Researcher: The target is a SnoaL-like domain-containing protein from Pseudomonadota: MTEAANRAVVERYARAWEAGDLAALRACYHPDFTLHYFGDHSLAGDHVGLAAALAALVEVSRRTRRRLVRIIDVMAGPERAAVIAREAFERDGVVAELDRVLVYRIADDLLVECWVHDGDQALVDSFLRD

The starting binder is a nanobody: EVQLLESGGGEVQPGGSLRLSCAASGFTFSDDWMSWYRQAPGKQREWVSTIRWDGKTFYAESVKGRFTISRDNAKNTLYLQMSSLRAEDTAVYYCAKQRDFFDLLNPEDLAYWGQGTLVTVKP

Where do they meet?

Modeller: Numbering each chain sequentially, the binder's framework and CDRs surround the target's Glu18 to Leu22 turn. CDR3 leucines lie against target helices at Leu25 and Leu54, while CDR1 and CDR2 reach the target strand at Arg67 to Val69. All structures and binding changes here are computed, not measured.

Researcher: In the binder, Thr50 hydrogen-bonds to the target's Ala19 backbone, Phe58 rests against target Glu18 and Ala19, and Ala111 grazes target Leu22. How do threonine 50 to glutamine, phenylalanine 58 to leucine and alanine 111 to valine affect the favourability of binding?

Modeller: It is predicted to fall sharply. No reliable pose emerges, and no single replacement can be blamed. The starting design stays the baseline, which changes only when a mutant improves on it.

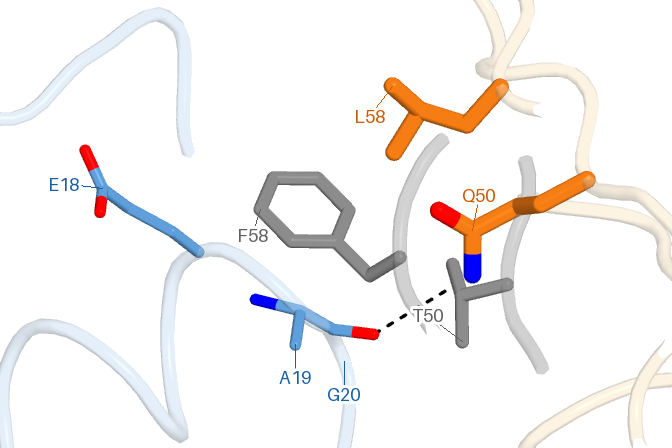
Binder threonine 50 to glutamine and phenylalanine 58 to leucine, old side chains gray and new orange, with target Glu18, Ala19 and Gly20 in blue. In every panel, a dashed line is a polar contact in that particular model; the description keeps to bonds found in a majority of the models.

Researcher: Trp33 in CDR1 touches target Glu18, Gly20 and Leu68. Does the tryptophan 33 to arginine mutant bind more tightly than the baseline?

Modeller: No, about as tightly, by prediction. Arginine keeps only the Gly20 contact, so the large ring seems dispensable.

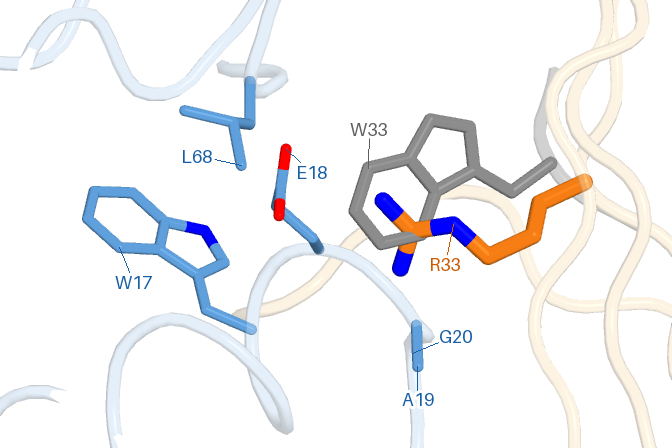
Tryptophan 33 to arginine, near target Glu18, Gly20 and Leu68.

Researcher: Binder Arg52 hydrogen-bonds to the target's Val69 backbone, Phe58 covers the turn, and CDR3's Phe101 has no lasting contact. Verdict on arginine 52 to aspartate, phenylalanine 58 to histidine and phenylalanine 101 to glutamine?

Modeller: Predicted neutral. The pose shifts, and binder positions 31, 50 and 52 lose their hydrogen bonds. Binder His58 bonds to the target's Ala19 backbone, Gln101 meets target Leu25, and binder Asp31 and Asp54 pair with target Arg65 and Arg67, perhaps compensating.

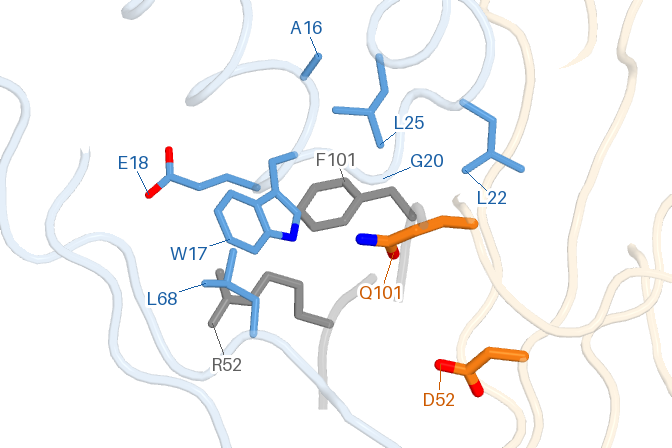
Phenylalanine 101 to glutamine and arginine 52 to aspartate, with target Leu25 and Leu68.

Researcher: Gln98 in CDR3 hydrogen-bonds to the target's Gly20 backbone and touches its Leu22. Predict how glutamine 98 to arginine, with phenylalanine 101 to tyrosine, affects complex formation.

Modeller: It is predicted to be essentially unaffected. Binder Arg98 keeps the Leu22 contact without the hydrogen bond, while Tyr101 reaches target Ser61, possibly offsetting that loss.

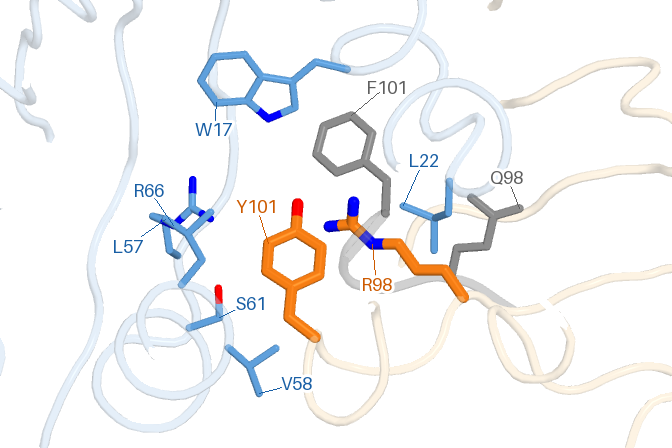
Phenylalanine 101 to tyrosine and glutamine 98 to arginine, near target Leu22 and Ser61, with the old binder overlaid on the new pose.

Researcher: Leu105 in CDR3 sits against target Ala51 and Leu54. What does leucine 105 to tyrosine do to the favourability of binding?

Modeller: It goes down in the prediction, leaving no dependable pose. A bulky ring with a polar tip may suit this hydrophobic helix face poorly.

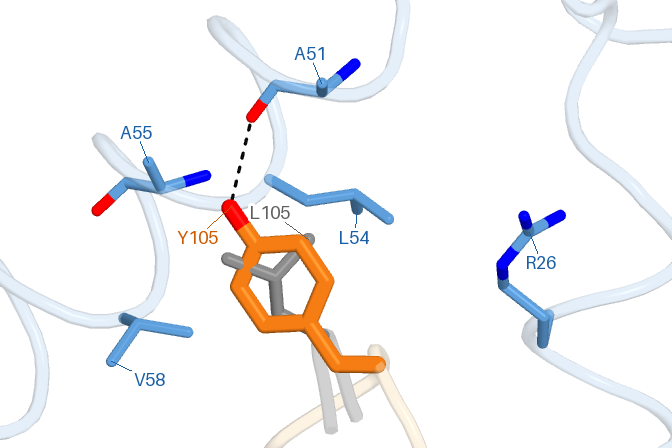
Leucine 105 to tyrosine, near target Arg26, Ala51 and Leu54.

Researcher: Does phenylalanine 58 to tryptophan, against target Glu18 and Ala19, give tighter binding?

Modeller: No, predicted binding is far weaker. The mutant cannot be placed with confidence; perhaps the larger ring does not fit beside the turn.

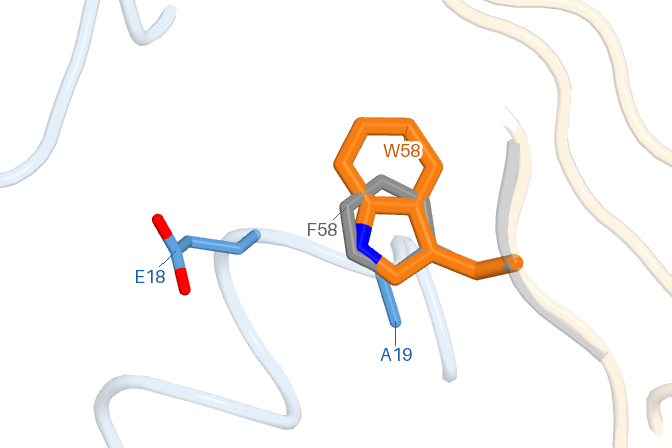
Phenylalanine 58 to tryptophan, overlaid on the earlier pose beside target Glu18 and Ala19.

Researcher: Binder Trp33 touches the turn and target Leu68, while binder Thr57 and Phe101 lack stable contacts. Verdict on tryptophan 33 to arginine, threonine 57 to isoleucine and phenylalanine 101 to tyrosine?

Modeller: Predicted beneficial, so this becomes the baseline. Arg33 touches target Gly20, Tyr101 meets target Ser61 and Arg62, and Ile57 stays unengaged. Binder Trp53 and Phe102 gain packing against target Leu68 and Leu25 respectively, suggesting that the combination seats the loops better.

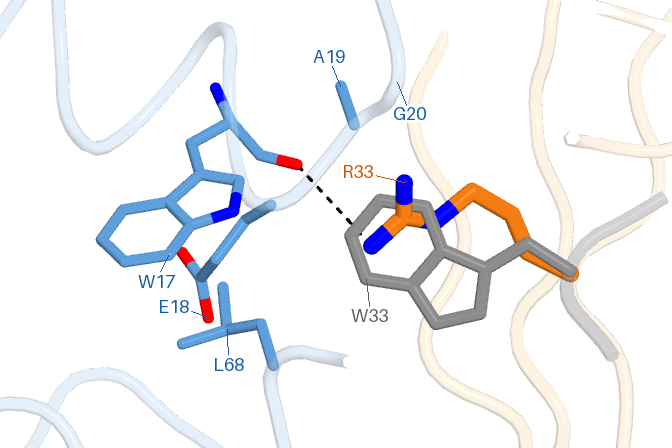
Tryptophan 33 to arginine, with target Trp17, Gly20 and Leu68.

Researcher: Binder Phe29, like Ile57, has no steady partner, while Tyr101 lies against target Ser61 and Arg62. Predict the outcome of phenylalanine 29 to isoleucine, isoleucine 57 to threonine and tyrosine 101 to phenylalanine.

Modeller: Complex formation is expected to stay about the same. Phe101 now meets target Tyr13 and Trp17, so neither Ile57 nor the tyrosine hydroxyl looks essential here.

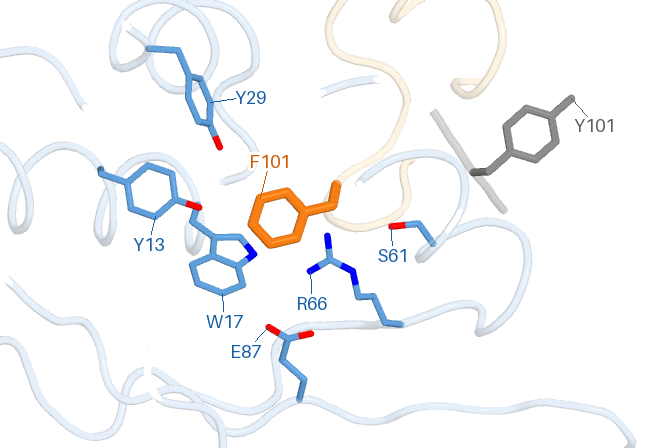
Tyrosine 101 to phenylalanine, near target Tyr13 and Trp17, with the old binder overlaid on the new pose.

Researcher: Binder Trp53 contacts target Arg67 and Leu68, Phe58 covers the turn, and Asp100 forms a salt bridge with target Arg65. How does binding favourability respond to tryptophan 53 to methionine, phenylalanine 58 to lysine and aspartate 100 to tyrosine?

Modeller: It is predicted to drop steeply, with no trustworthy pose. Losing aromatic packing and a charge pair together is a plausible cause.

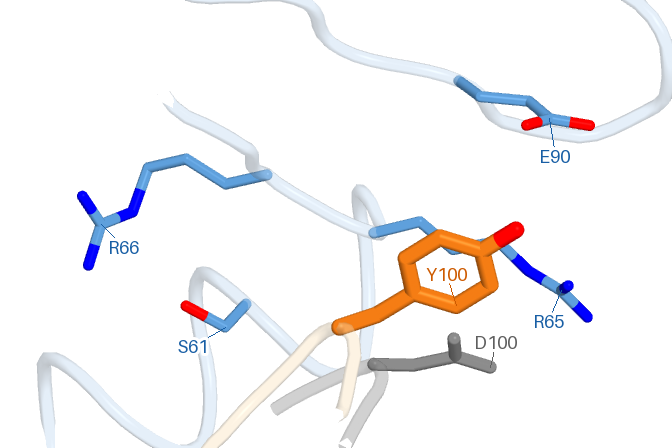
Aspartate 100 to tyrosine, near target Ser61, Arg65 and Arg66.

Researcher: Leu110 in CDR3 touches target Leu22. Does the leucine 110 to tyrosine mutant bind more tightly?

Modeller: Yes, as modelled, and it becomes the baseline. Tyrosine keeps that contact, and binder Arg33 gains a hydrogen bond to the target's Glu18 backbone. The broader ring may cover Leu22 better.

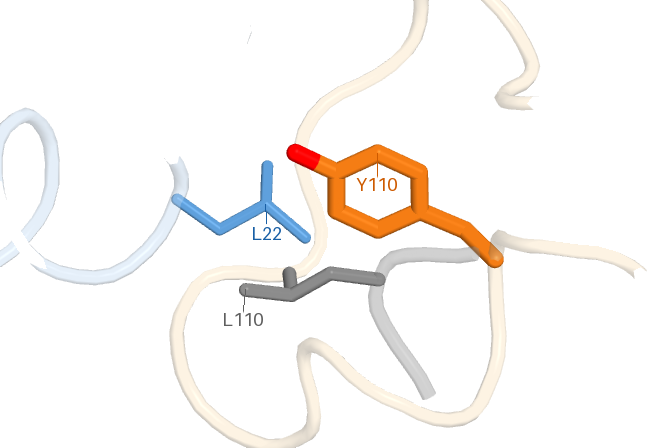
Leucine 110 to tyrosine, beside target Leu22.

Researcher: Binder Phe58 now touches target Arg15, Glu18 and Ala19, and Leu105 touches target Leu54. Verdict on phenylalanine 58 to methionine with leucine 105 to phenylalanine?

Modeller: Predicted detrimental. Met58 retains Glu18 and Ala19, and Phe105 spreads over target Arg26, Leu50, Ala51 and Leu54, but binder Phe102 leaves target Leu25. Shape may matter more than breadth of contact, though either replacement could be responsible.

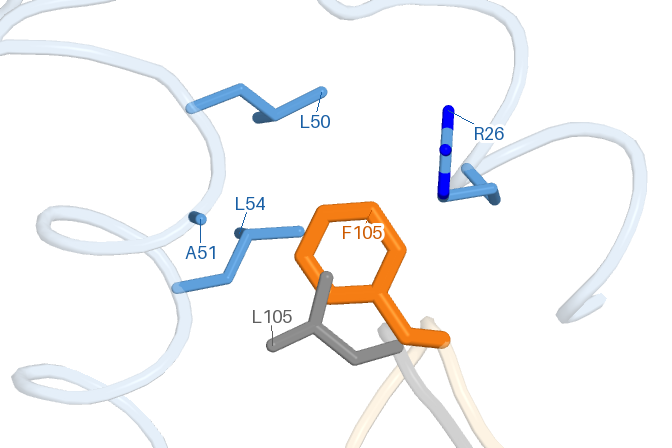
Leucine 105 to phenylalanine, among target Arg26, Leu50, Ala51 and Leu54.

Researcher: Binder Phe102 lies against target Trp17, Leu25 and Arg66; binder Phe29 remains unengaged. Predict the effect of phenylalanine 29 to valine with phenylalanine 102 to alanine.

Modeller: Complex formation is predicted to be favoured, and both carry forward. Ala102 only brushes target Leu22 and Val58. Some contacts with target Arg15 and Glu18 disappear, but binder Asp100, Leu104 and Leu105 gain target Arg67, Leu22 and Arg26 respectively. Less bulk may let CDR3 settle, although neither replacement is isolated.

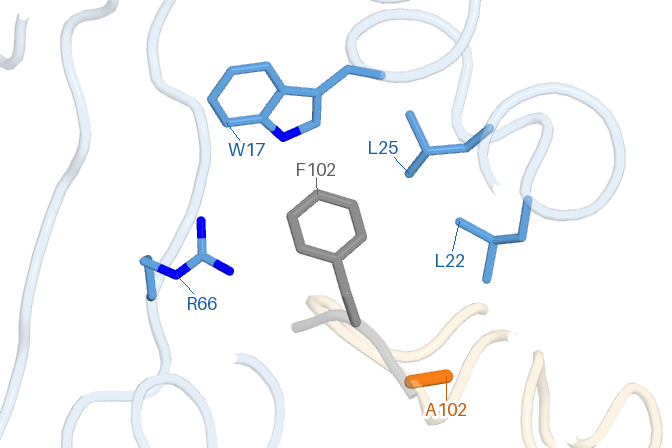
Phenylalanine 102 to alanine, near target Trp17, Leu22, Leu25 and Arg66.

Researcher: In CDR3, Asp100 pairs with target Arg65 and Arg67, Ala102 makes glancing contact, and Asp109 has no regular partner. How do aspartate 100 to proline, alanine 102 to proline and aspartate 109 to glutamate affect binding favourability?

Modeller: It is computed to be about unchanged. Pro100 loses the salt bridges, Pro102 rests on target Leu22, and Glu109 stays free. That packing, or a stiffer loop, might compensate.

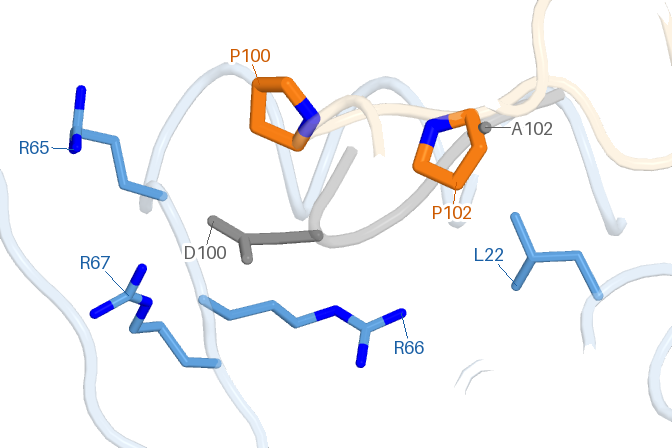
Aspartate 100 to proline and alanine 102 to proline, with target Leu22, Arg65 and Arg67.

Researcher: Asp32 in CDR1 pairs with those same arginines. Does aspartate 32 to tyrosine with aspartate 100 to proline tighten binding?

Modeller: No, it is predicted to weaken it. Tyr32 finds no stable contact, and Pro100 merely skims target Ser61 and Arg66. The arginines probably need an acidic partner to remain.

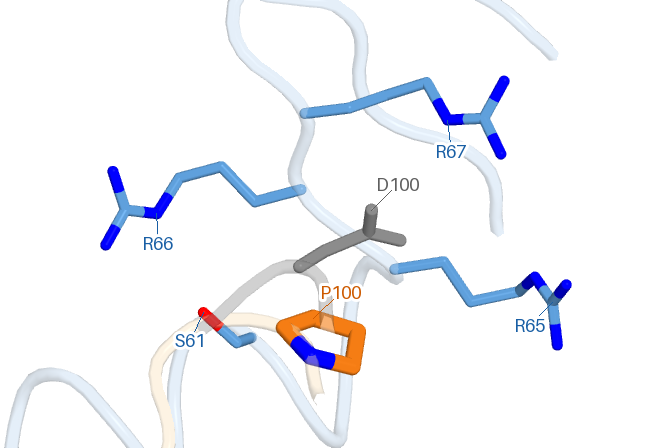
Aspartate 100 to proline, near target Ser61, Arg65 and Arg67.

Researcher: Binder Asp100 holds those arginines, Leu105 contacts target Arg26 and the Leu54 helix, and Tyr110 covers target Leu22 and Ala23. Verdict on aspartate 100 to tyrosine, leucine 105 to glutamine and tyrosine 110 to aspartate?

Modeller: Strongly detrimental, by prediction. Tyr100 meets target Ser61 and Arg62, while binder Gln105 and Asp110 scarcely reach the target. Polar groups likely suit these hydrophobic patches poorly, and the lost salt bridges may add to the cost.

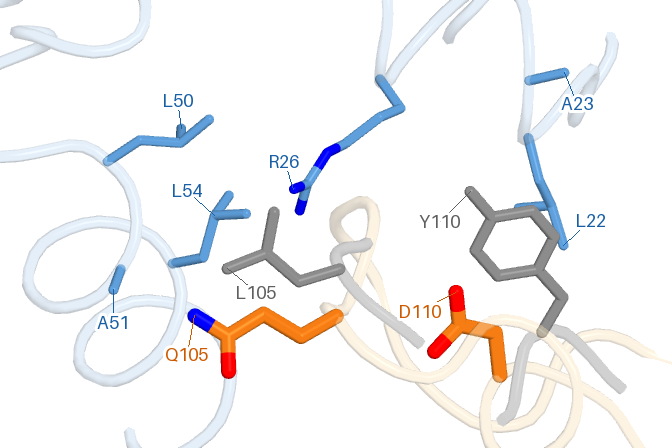
Leucine 105 to glutamine and tyrosine 110 to aspartate, with target Leu22, Arg26 and Leu54.

Researcher: Thr50 in CDR2 nestles against target Ala19 and bonds to its backbone. Predict the outcome of threonine 50 to aspartate.

Modeller: Complex formation is predicted to be strongly disfavoured. No pose is reliable, but aspartate would likely bury a charge while removing a hydrogen-bond donor.

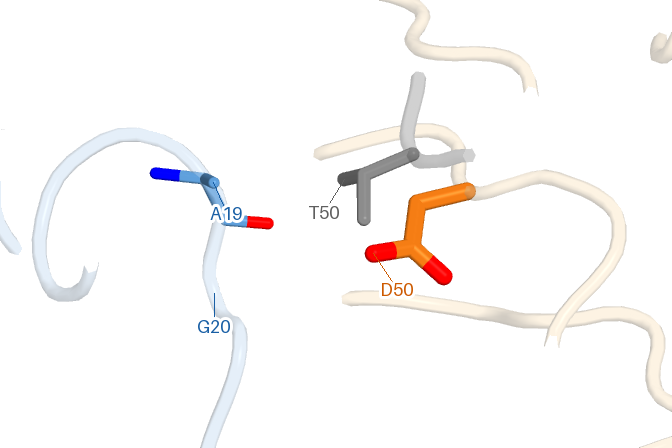
Threonine 50 to aspartate, beside target Ala19 and Gly20.

Researcher: Binder Asp31 bonds through its backbone to target Arg67, Gln98 bonds to target Gly20, and Asp100 bridges the arginines. How does binding favourability change with aspartate 31 to glutamate, glutamine 98 to histidine and aspartate 100 to glutamate?

Modeller: It is predicted to go down. Glu31 keeps its bond, His98 touches Gly20 without bonding, and Glu100 pairs only with target Arg65. Geometry appears to matter even when charge is preserved.

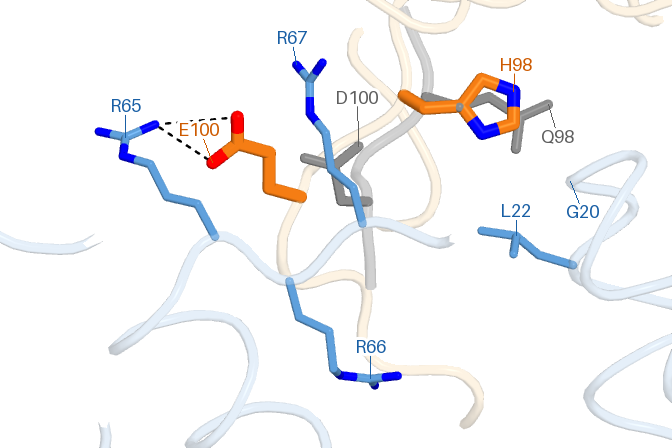
Aspartate 100 to glutamate and glutamine 98 to histidine, with target Gly20, Arg65 and Arg67.

Researcher: Asp103 in CDR3 only grazes target Val58. Does the aspartate 103 to threonine mutant bind more tightly?

Modeller: No, less tightly, as modelled. Threonine still grazes Val58, but binder Asp100 loses its salt bridges and Leu105 leaves target Arg26. Asp103 may help by supporting the loop's shape.

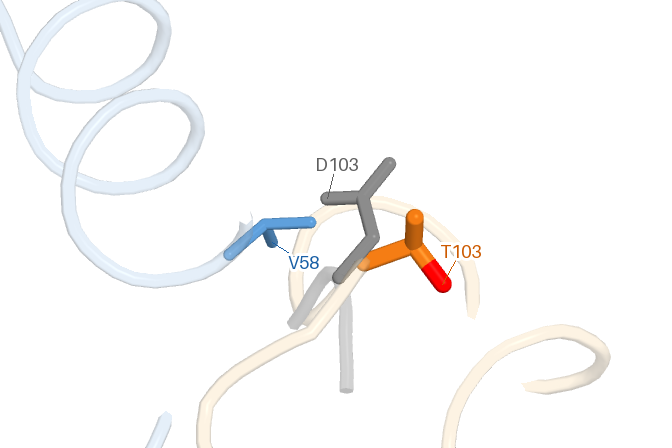
Aspartate 103 to threonine, beside target Val58.

Researcher: Which design is best overall?

Modeller: The one carrying phenylalanine 29 to valine, tryptophan 33 to arginine, threonine 57 to isoleucine, phenylalanine 101 to tyrosine, phenylalanine 102 to alanine and leucine 110 to tyrosine. Its interface is confidently modelled, and predicted binding is far better than at the start. Its sequence is: EVQLLESGGGEVQPGGSLRLSCAASGFTVSDDRMSWYRQAPGKQREWVSTIRWDGKIFYAESVKGRFTISRDNAKNTLYLQMSSLRAEDTAVYYCAKQRDYADLLNPEDYAYWGQGTLVTVKP

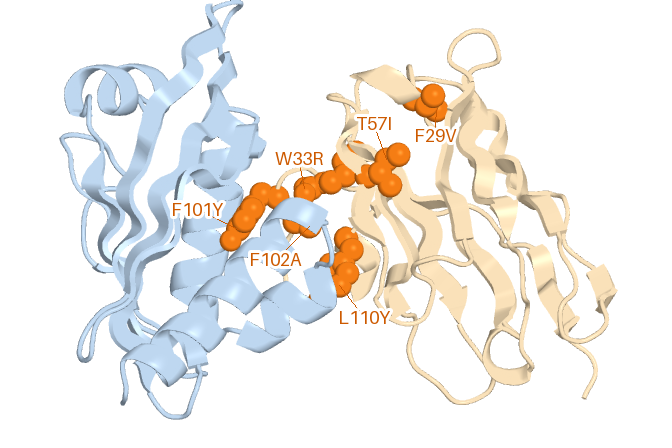
The final complex, target pale blue and binder pale orange, with side chains that differ from the start as orange spheres.

Researcher: What does this target want from a binder?

Modeller: At the target's Glu18 to Leu22 turn, the predictions favour a close fit: uncharged hydrogen-bonders at binder Tyr37, Thr50 and Gln98, and aromatic packing from Trp47 and Phe58. On the helices they favour binder Leu104, Leu105 and Tyr110, probably with a small residue at 102. Opposite target Arg65 and Arg67 they favour binder Asp32 and Asp100, with Asp103 retained nearby.

They argue against binder aspartate at 50, tryptophan at 58, tyrosine at 105 and threonine at 103. Less certainly, since the evidence comes from combined replacements, they disfavour smaller polar residues over the hydrophobic patches and removing the acids at 32 and 100 together.